The target is a NIPSNAP family containing protein from Halopseudomonas: MITCHVKYVIDPYQLAAFERYSRQWIGIVGRMGGVHHGYFLPSEGANNVAYCLFSFPSLADYERYRQQAAEDAECVRLVEEATALKFIVSYERSFVRPVLESL

The starting binder is a nanobody, numbered sequentially along its chain: QVQLQESGGGSVQAGGSLRLSCVASGSDLSLYDVDWYRQAPGKQRELVAGISNRGGTNYGDFVKGRFTISRDNAKNTVYLQMDSLKPEDTAVYYCAATLDWFGFGFFRYWGHGTQVTVSS

Predicted structure:
Amino acid sequence: MITCHVKYVIDPYQLAAFERYSRQWIGIVGRMGGVHHGYFLPSEGANNVAYCLFSFPSLADYERYRQQAAEDAECVRLVEEATALKFIVSYERSFVRPVLESL
Amino acid sequence: QVQLQESGGGSVQAGGSLRLSCVASGSDLSLYDVDWYRQAPGKQRELVAGISNRGGTNYGDFVKGRFTISRDNAKNTVYLQMDSLKPEDTAVYYCAATLDWFGFGFFRYWGHGTQVTVSS
């Protein structure tokens, strides 16, 4: 199992838009064969940093997910909306080995 | 699904003009960086012109002011105006649209290409 870790720098005036975007991706990852561990939005601390974590069985499965998402009409619409509204300023993506309690 | 369709290719005499169009379906092309590429037989695909989603333009050195890229967002279309055409401009011309997919990296979508033939 491999976990994708994404750190987002977001527009703090558009947290609600980012939250709506995030809820859609939780469902999408699930229907495309992944396990989503959640999005983590600002509460106390920096007001413009969010994180998400989700897992696939392998990097090969993640790459299949990437290609599937690029062809999916719902995914295209979400990325175009994020592009138009500019609520994501930048991101860092990395892959990590998970250590999860319920494993 | 993002789909790009090129049109406006054909045969023309040297010194003539053509206007290529790239229209998108399933997407809002105004959000994308759009590039025209060309490929002649036995050559690598090369950049002809690009227009960013902010309106900035760039051109390959061989263009030398002969071509103009433009965007009509109301028609969801990007154009390549090609003037003073030369036999060396004979190639298949491809439209490409690029978008940052936030956490996925960049994706590029290609059209099928349109043939341009310039006879001497």

All structures and binding effects here are computed, not measured.

Changing the binder's aspartate 28 to leucine, leucine 29 to phenylalanine and tryptophan 101 to phenylalanine improves predicted binding. Agree or disagree?

Disagree; it is predicted to bind far worse than the start. In CDR1, Asp28 has a backbone hydrogen bond to target Glu80, while Leu29 lacks steady contact. In CDR3, Trp101 rests against target Ala69, Ala70, Cys75, Val76 and Val79. The variant cannot be placed reliably, leaving the cause unclear.

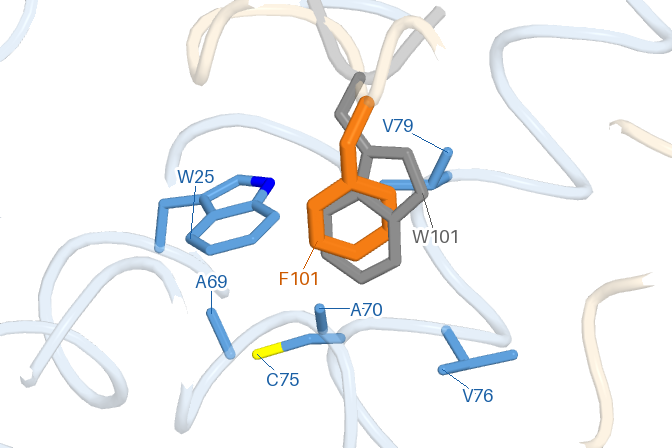
Tryptophan 101 to phenylalanine, with the old side chain gray, the new one orange and target residues including Ala70, Val76 and Val79 blue. Each close-up shows one of several predicted models, with close polar atoms joined by dashes; the description keeps to bonds found in a majority of the models.

Does changing tyrosine 32 to arginine, aspartate 100 to glutamate and tyrosine 109 to tryptophan make the starting binder worse?

Yes, predicted binding is far worse. Arg32 forms a salt bridge with target Glu80 in place of tyrosine's hydrogen bond and packing, and Glu100 still holds target Tyr91. Trp109 touches target Ala70 but loses the hydrogen bond to its backbone. Pairing opposite charges does not guarantee a gain.

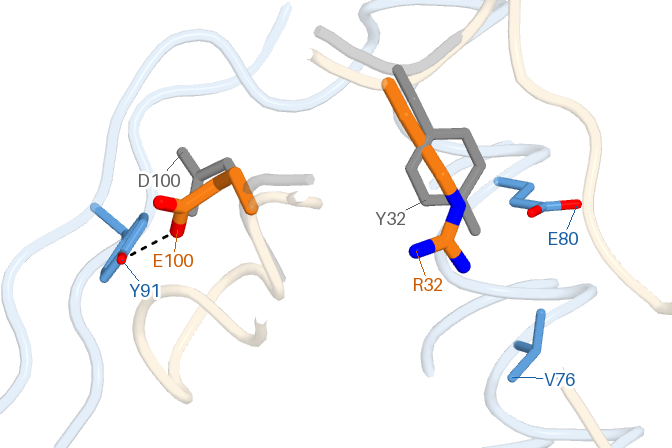
Aspartate 100 to glutamate and tyrosine 32 to arginine, near target Glu80 and Tyr91.

If the starting binder carried leucine 31 to isoleucine, leucine 99 to valine and phenylalanine 107 to tyrosine, would binding strengthen?

No, it is predicted to weaken sharply, with no dependable pose. The original leucines cover the target helix from Val79 to Ala84, and Phe107 meets target Arg66 and Ala70. Side chains that branch nearer the backbone may fit that helix poorly, though no mutation is isolated.

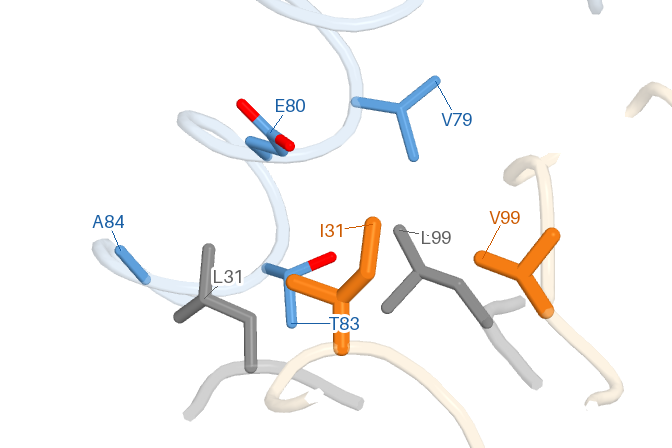
Leucine 31 to isoleucine and leucine 99 to valine, beside target Val79, Glu80 and Thr83.

What happens with leucine 31 to serine, tyrosine 32 to phenylalanine and phenylalanine 102 to tyrosine?

Predicted binding falls far below the start. The mutations remove Leu31's greasy side chain and Tyr32's hydroxyl, both near target Glu80, and add a hydroxyl where Phe102 meets target Ile88 and Tyr91. No trustworthy pose emerges to show which matters.

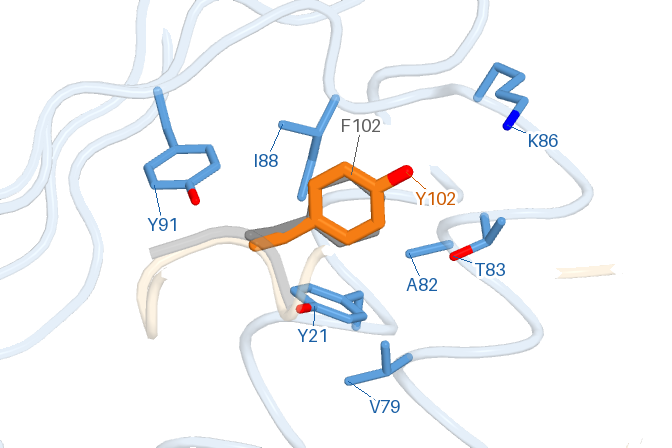
Phenylalanine 102 to tyrosine, among target Val79, Ile88 and Tyr91.

Changing glycine 56 to lysine, tryptophan 101 to phenylalanine and phenylalanine 104 to proline improves on the start. Agree or disagree?

Agree; it is predicted to bind better and becomes the best design so far. Lys56, in CDR2, makes no steady contact. Phe101 keeps most of tryptophan's packing, while Pro104 gives up target Trp25 and Ala69 but retains backbone hydrogen bonds to Arg66 and Arg93. Proline may usefully stiffen CDR3, but all three mutations go forward without individual credit.

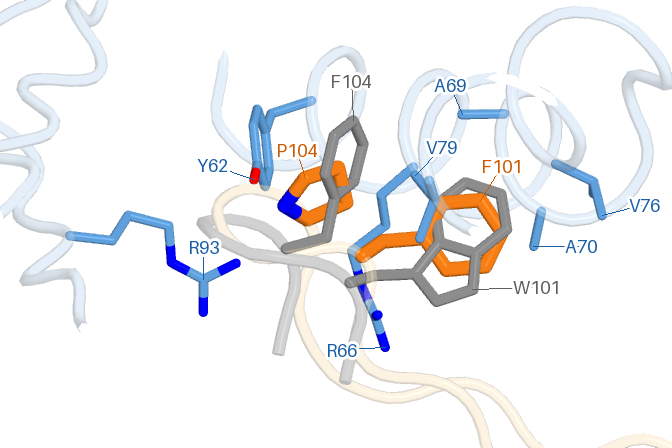
Tryptophan 101 to phenylalanine and phenylalanine 104 to proline, near target Arg66, Val76 and Arg93.

Is this new design worse after changing proline 104 to tyrosine?

Yes, predicted binding is worse. Tyr104 reaches target Trp25 and Phe54, but loses the backbone hydrogen bonds to Arg66 and Arg93. Both proline and the original phenylalanine make those bonds, suggesting that backbone placement matters more here than extra aromatic contact.

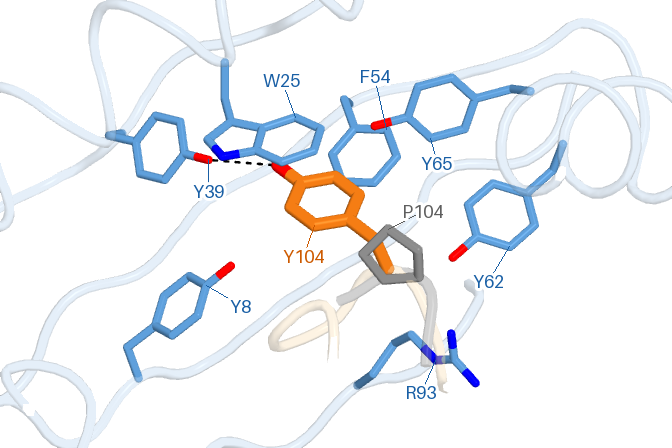
Proline 104 to tyrosine, among target Trp25, Phe54 and Tyr65.

Would binding strengthen with leucine 31 to asparagine, aspartate 100 to tyrosine and phenylalanine 102 to tyrosine?

No, it is expected to weaken greatly. Beforehand, Leu31 lies against target Glu80, Thr83 and Ala84, while Asp100 and Phe102 both engage target Tyr91. Disturbing both patches may be too much, although the variant's pose is too uncertain to tell.

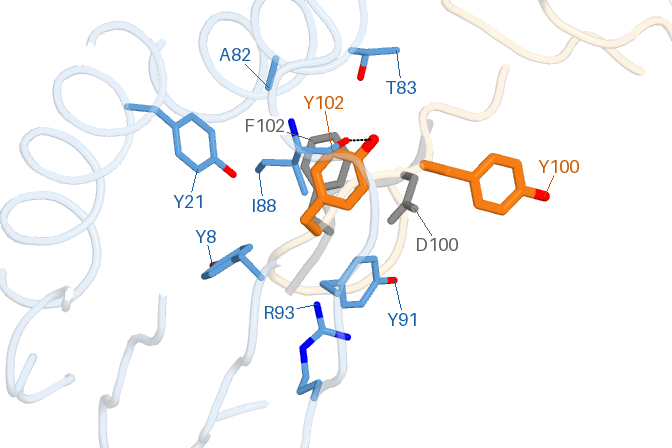
Phenylalanine 102 to tyrosine and aspartate 100 to tyrosine, near target Ile88 and Tyr91.

What does tyrosine 32 to asparagine do to binding?

Predicted binding goes down. Tyr32 both leans on and hydrogen-bonds to target Glu80, whereas the shorter asparagine finds no lasting partner. The pose shifts, and binder Leu31 leaves target Thr83 and Ala84, so the tyrosine probably helps seat CDR1.

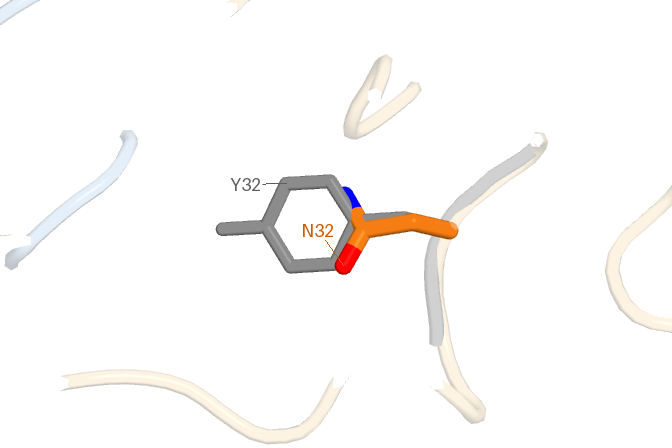
Tyrosine 32 to asparagine, with the old binder laid onto the new pose and no target residue close enough to draw.

The phenylalanine 102 to methionine variant beats the best design so far. Agree or disagree?

Disagree; it is modelled to bind worse. Met102 keeps target Ala82 and Ile88 and adds Val79 and Thr83, but loses both packing and a backbone hydrogen bond with Tyr91. More contact with the helix apparently cannot replace that hold on the strand.

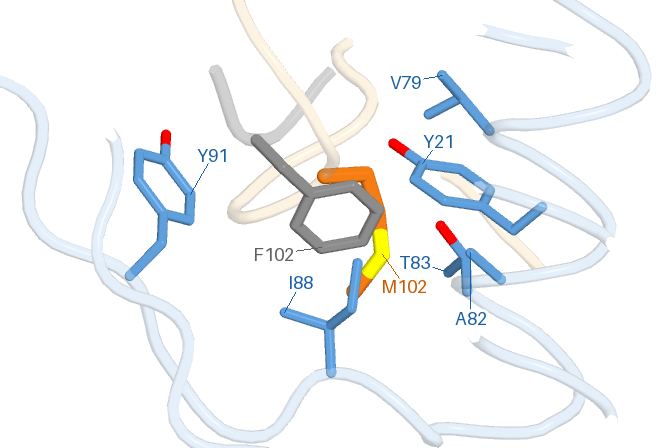
Phenylalanine 102 to methionine, among target Val79, Thr83, Ile88 and Tyr91.

Is binding worse with phenylalanine 102 to aspartate, phenylalanine 106 to proline and phenylalanine 107 to isoleucine?

No, it is predicted to be better, and all three mutations are carried forward. Asp102 still touches target Ile88 and Tyr91 and now hydrogen-bonds to Tyr8 and Tyr21, whose hydroxyls suit a carboxylate. Pro106 gains a backbone hydrogen bond to target Arg66, which Phe106 only grazes, and Ile107 stays against target Arg66 and Ala70. The new bonds plausibly help, but the contributions cannot be separated.

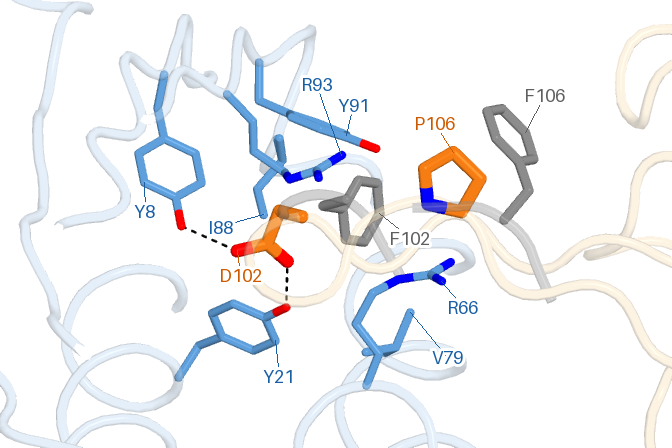
Phenylalanine 102 to aspartate and phenylalanine 106 to proline, near target Tyr8, Tyr21 and Arg66.

If the binder carried serine 30 to glycine, would it bind more strongly?

No, predicted binding stays about the same. Neither residue at this CDR1 position contacts the target steadily, which probably explains the indifference. Serine stays.

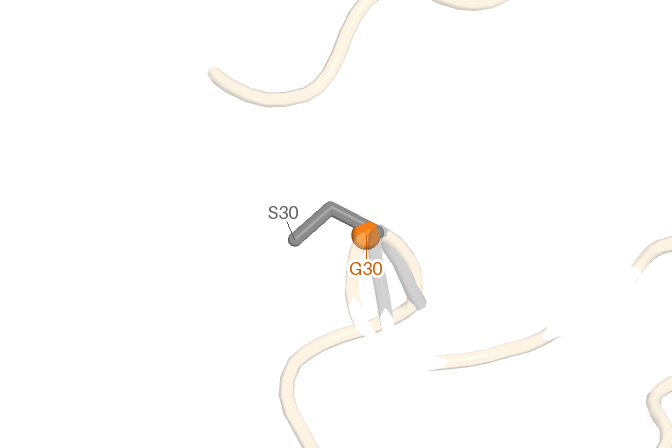
Serine 30 to glycine, with no target residue close enough to draw.

What happens to binding with serine 27 to histidine?

It is predicted to rise, and His27 joins the best design so far. Both residues hydrogen-bond from CDR1 to target Glu80, so the contacts do not explain the gain. Histidine's longer reach might allow better geometry.

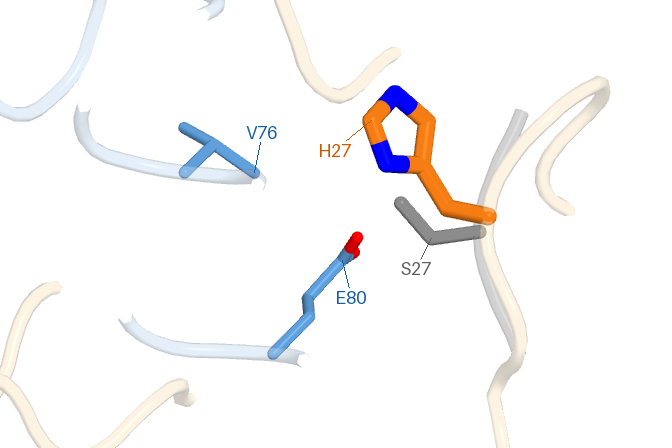
Serine 27 to histidine, beside target Val76 and Glu80.

Changing leucine 31 to arginine, leucine 99 to phenylalanine and tyrosine 109 to tryptophan gives a better binder. Agree or disagree?

Disagree; computed binding is far worse, with no reliable pose. The leucines sit on the target helix around Glu80, and Tyr109 bonds to the backbone of target Ala70. Larger replacements may crowd these spots.

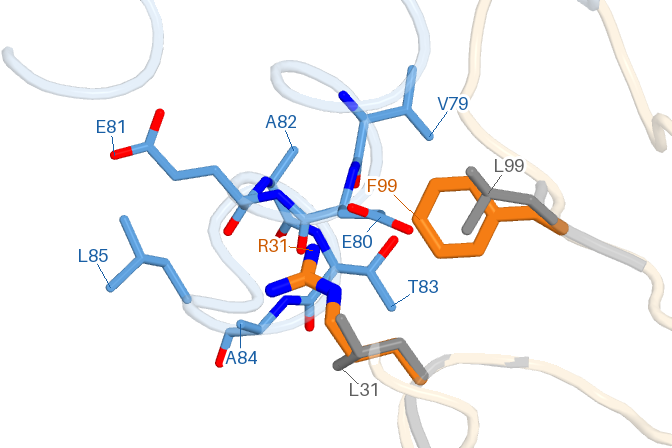
Leucine 31 to arginine and leucine 99 to phenylalanine, laid onto the earlier pose beside target Val79, Glu80 and Thr83.

Is the glycine 105 to serine variant worse than the best design so far?

Yes, it is predicted to be far worse. Gly105 only brushes the target, and serine adds a backbone hydrogen bond to target Tyr62. However, binder Phe101 loses its bond to target Tyr91, and Asp102 leaves target Ile88. The loop may need glycine's small size or flexibility.

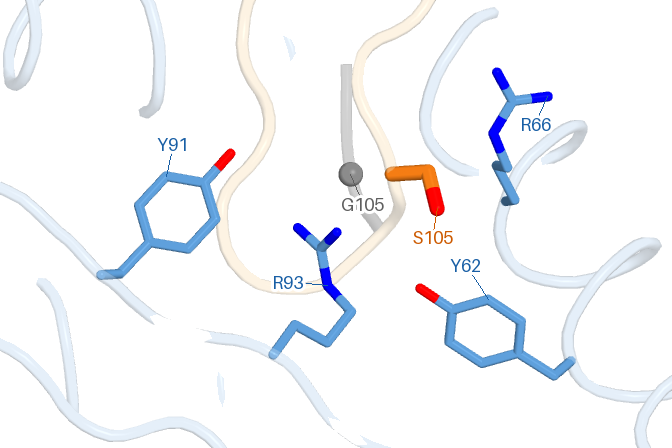
Glycine 105 to serine, among target Tyr62, Arg66, Tyr91 and Arg93.

Would glycine 103 to arginine strengthen binding?

No, predicted binding weakens greatly. Arg103 hydrogen-bonds to target Tyr8 and Tyr65 and reaches Trp25, Cys52 and Phe54, but the loop loses glycine's backbone bond to target Tyr62 and Phe101's to target Tyr91. Burying a large charged group among these mostly nonpolar side chains is probably costly.

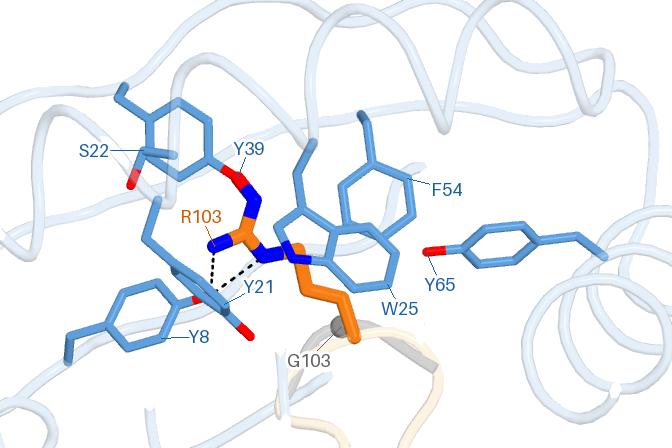
Glycine 103 to arginine, among target Tyr8, Trp25, Phe54 and Tyr65.

How does binding respond to leucine 31 to glycine, leucine 99 to valine and aspartate 102 to tyrosine?

It is predicted to drop steeply. Gly31 scarcely reaches the target helix, Val99 keeps target Val79 but loses Glu80, and Tyr102 lacks aspartate's hydrogen bonds to target Tyr8 and Tyr21. Any of these losses could contribute.

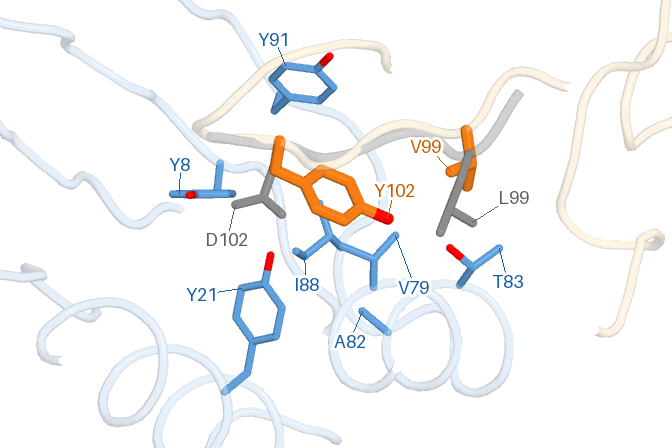
Aspartate 102 to tyrosine and leucine 99 to valine, near target Tyr8, Tyr21 and Val79.

Binding improves with leucine 99 to glutamine, glycine 105 to aspartate and tyrosine 109 to aspartate. Agree or disagree?

Disagree; predicted binding is far worse, and the pose is unresolved. Polar groups replace Leu99 beside target Val79 and Tyr109's ring beside target Ala70. Losing Gly105 may also hurt, as the serine trial suggests.

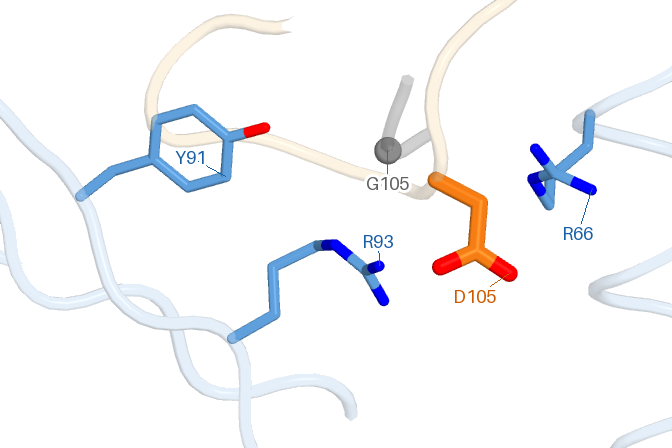
Glycine 105 to aspartate, laid onto the earlier pose near target Arg66, Tyr91 and Arg93.

Does isoleucine 107 to tyrosine make binding worse?

No, the prediction is about equal, and isoleucine stays. Tyr107 keeps target Ala70 and trades Arg66 for Gln67, suggesting that this helix surface accepts either side chain.

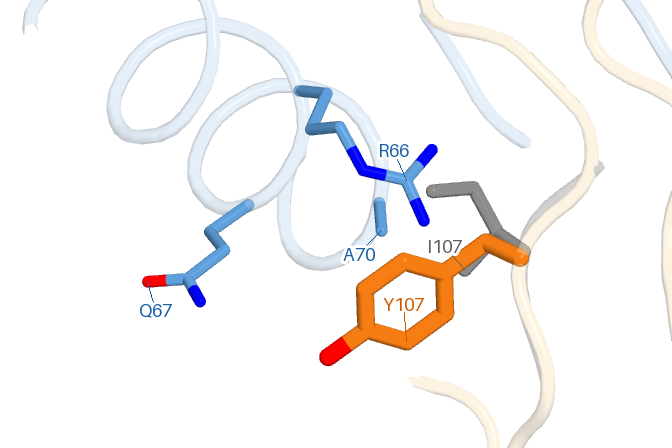
Isoleucine 107 to tyrosine, beside target Arg66, Gln67 and Ala70.

If the binder carried leucine 31 to tyrosine, phenylalanine 101 to asparagine and proline 104 to leucine, would binding strengthen?

No, it is predicted to become much weaker. Tyr31 preserves leucine's contacts, but Asn101 retains only target Val79 from phenylalanine's hydrophobic patch. Leu104 loses target Trp25 and the backbone bond to Tyr62. The CDR3 losses seem the likelier cause, though neither is tested alone.

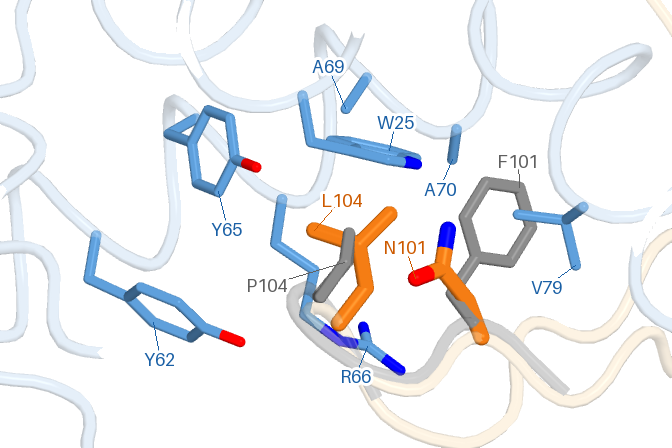
Proline 104 to leucine and phenylalanine 101 to asparagine, near target Trp25, Tyr62 and Val79.

The best design overall, predicted to bind far better than the start, carries His27, Lys56, Phe101, Asp102, Pro104, Pro106 and Ile107: QVQLQESGGGSVQAGGSLRLSCVASGHDLSLYDVDWYRQAPGKQRELVAGISNRGKTNYGDFVKGRFTISRDNAKNTVYLQMDSLKPEDTAVYYCAATLDFDGPGPIRYWGHGTQVTVSS

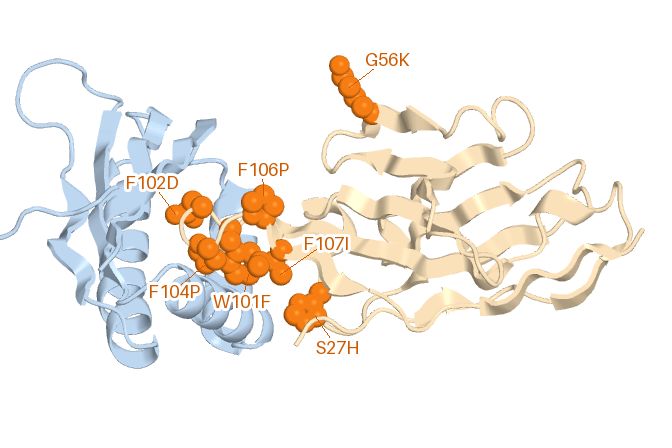
The final complex, with the target pale blue, the binder pale orange and side chains that differ from the start as orange spheres.

What does this target want from a binder?

The predictions favor a CDR3 that combines hydrophobic packing with well-placed hydrogen bonds. An aromatic residue at 101 covers target Trp25, Ala69, Cys75, Val76 and Val79. Binder Asp100 bonds to target Tyr91, and Asp102 to target Tyr8 and Tyr21. Glycines at 103 and 105 alternate with prolines at 104 and 106 in a stretch whose backbone meets target Tyr62 and Arg66. Position 107 accepts isoleucine or tyrosine, and Tyr109 holds the backbone of target Ala70. Around target Glu80, the predictions favor hydrogen bonds from the binder's His27 and Tyr32, with leucines at 31 and 99 against the helix.

They disfavor enlarging either of those glycines, shortening Tyr32, or trading the loop's backbone hydrogen bonds for extra bulk. Every variant replacing Leu31 or Leu99 also fares far worse in the predictions, though always alongside other mutations.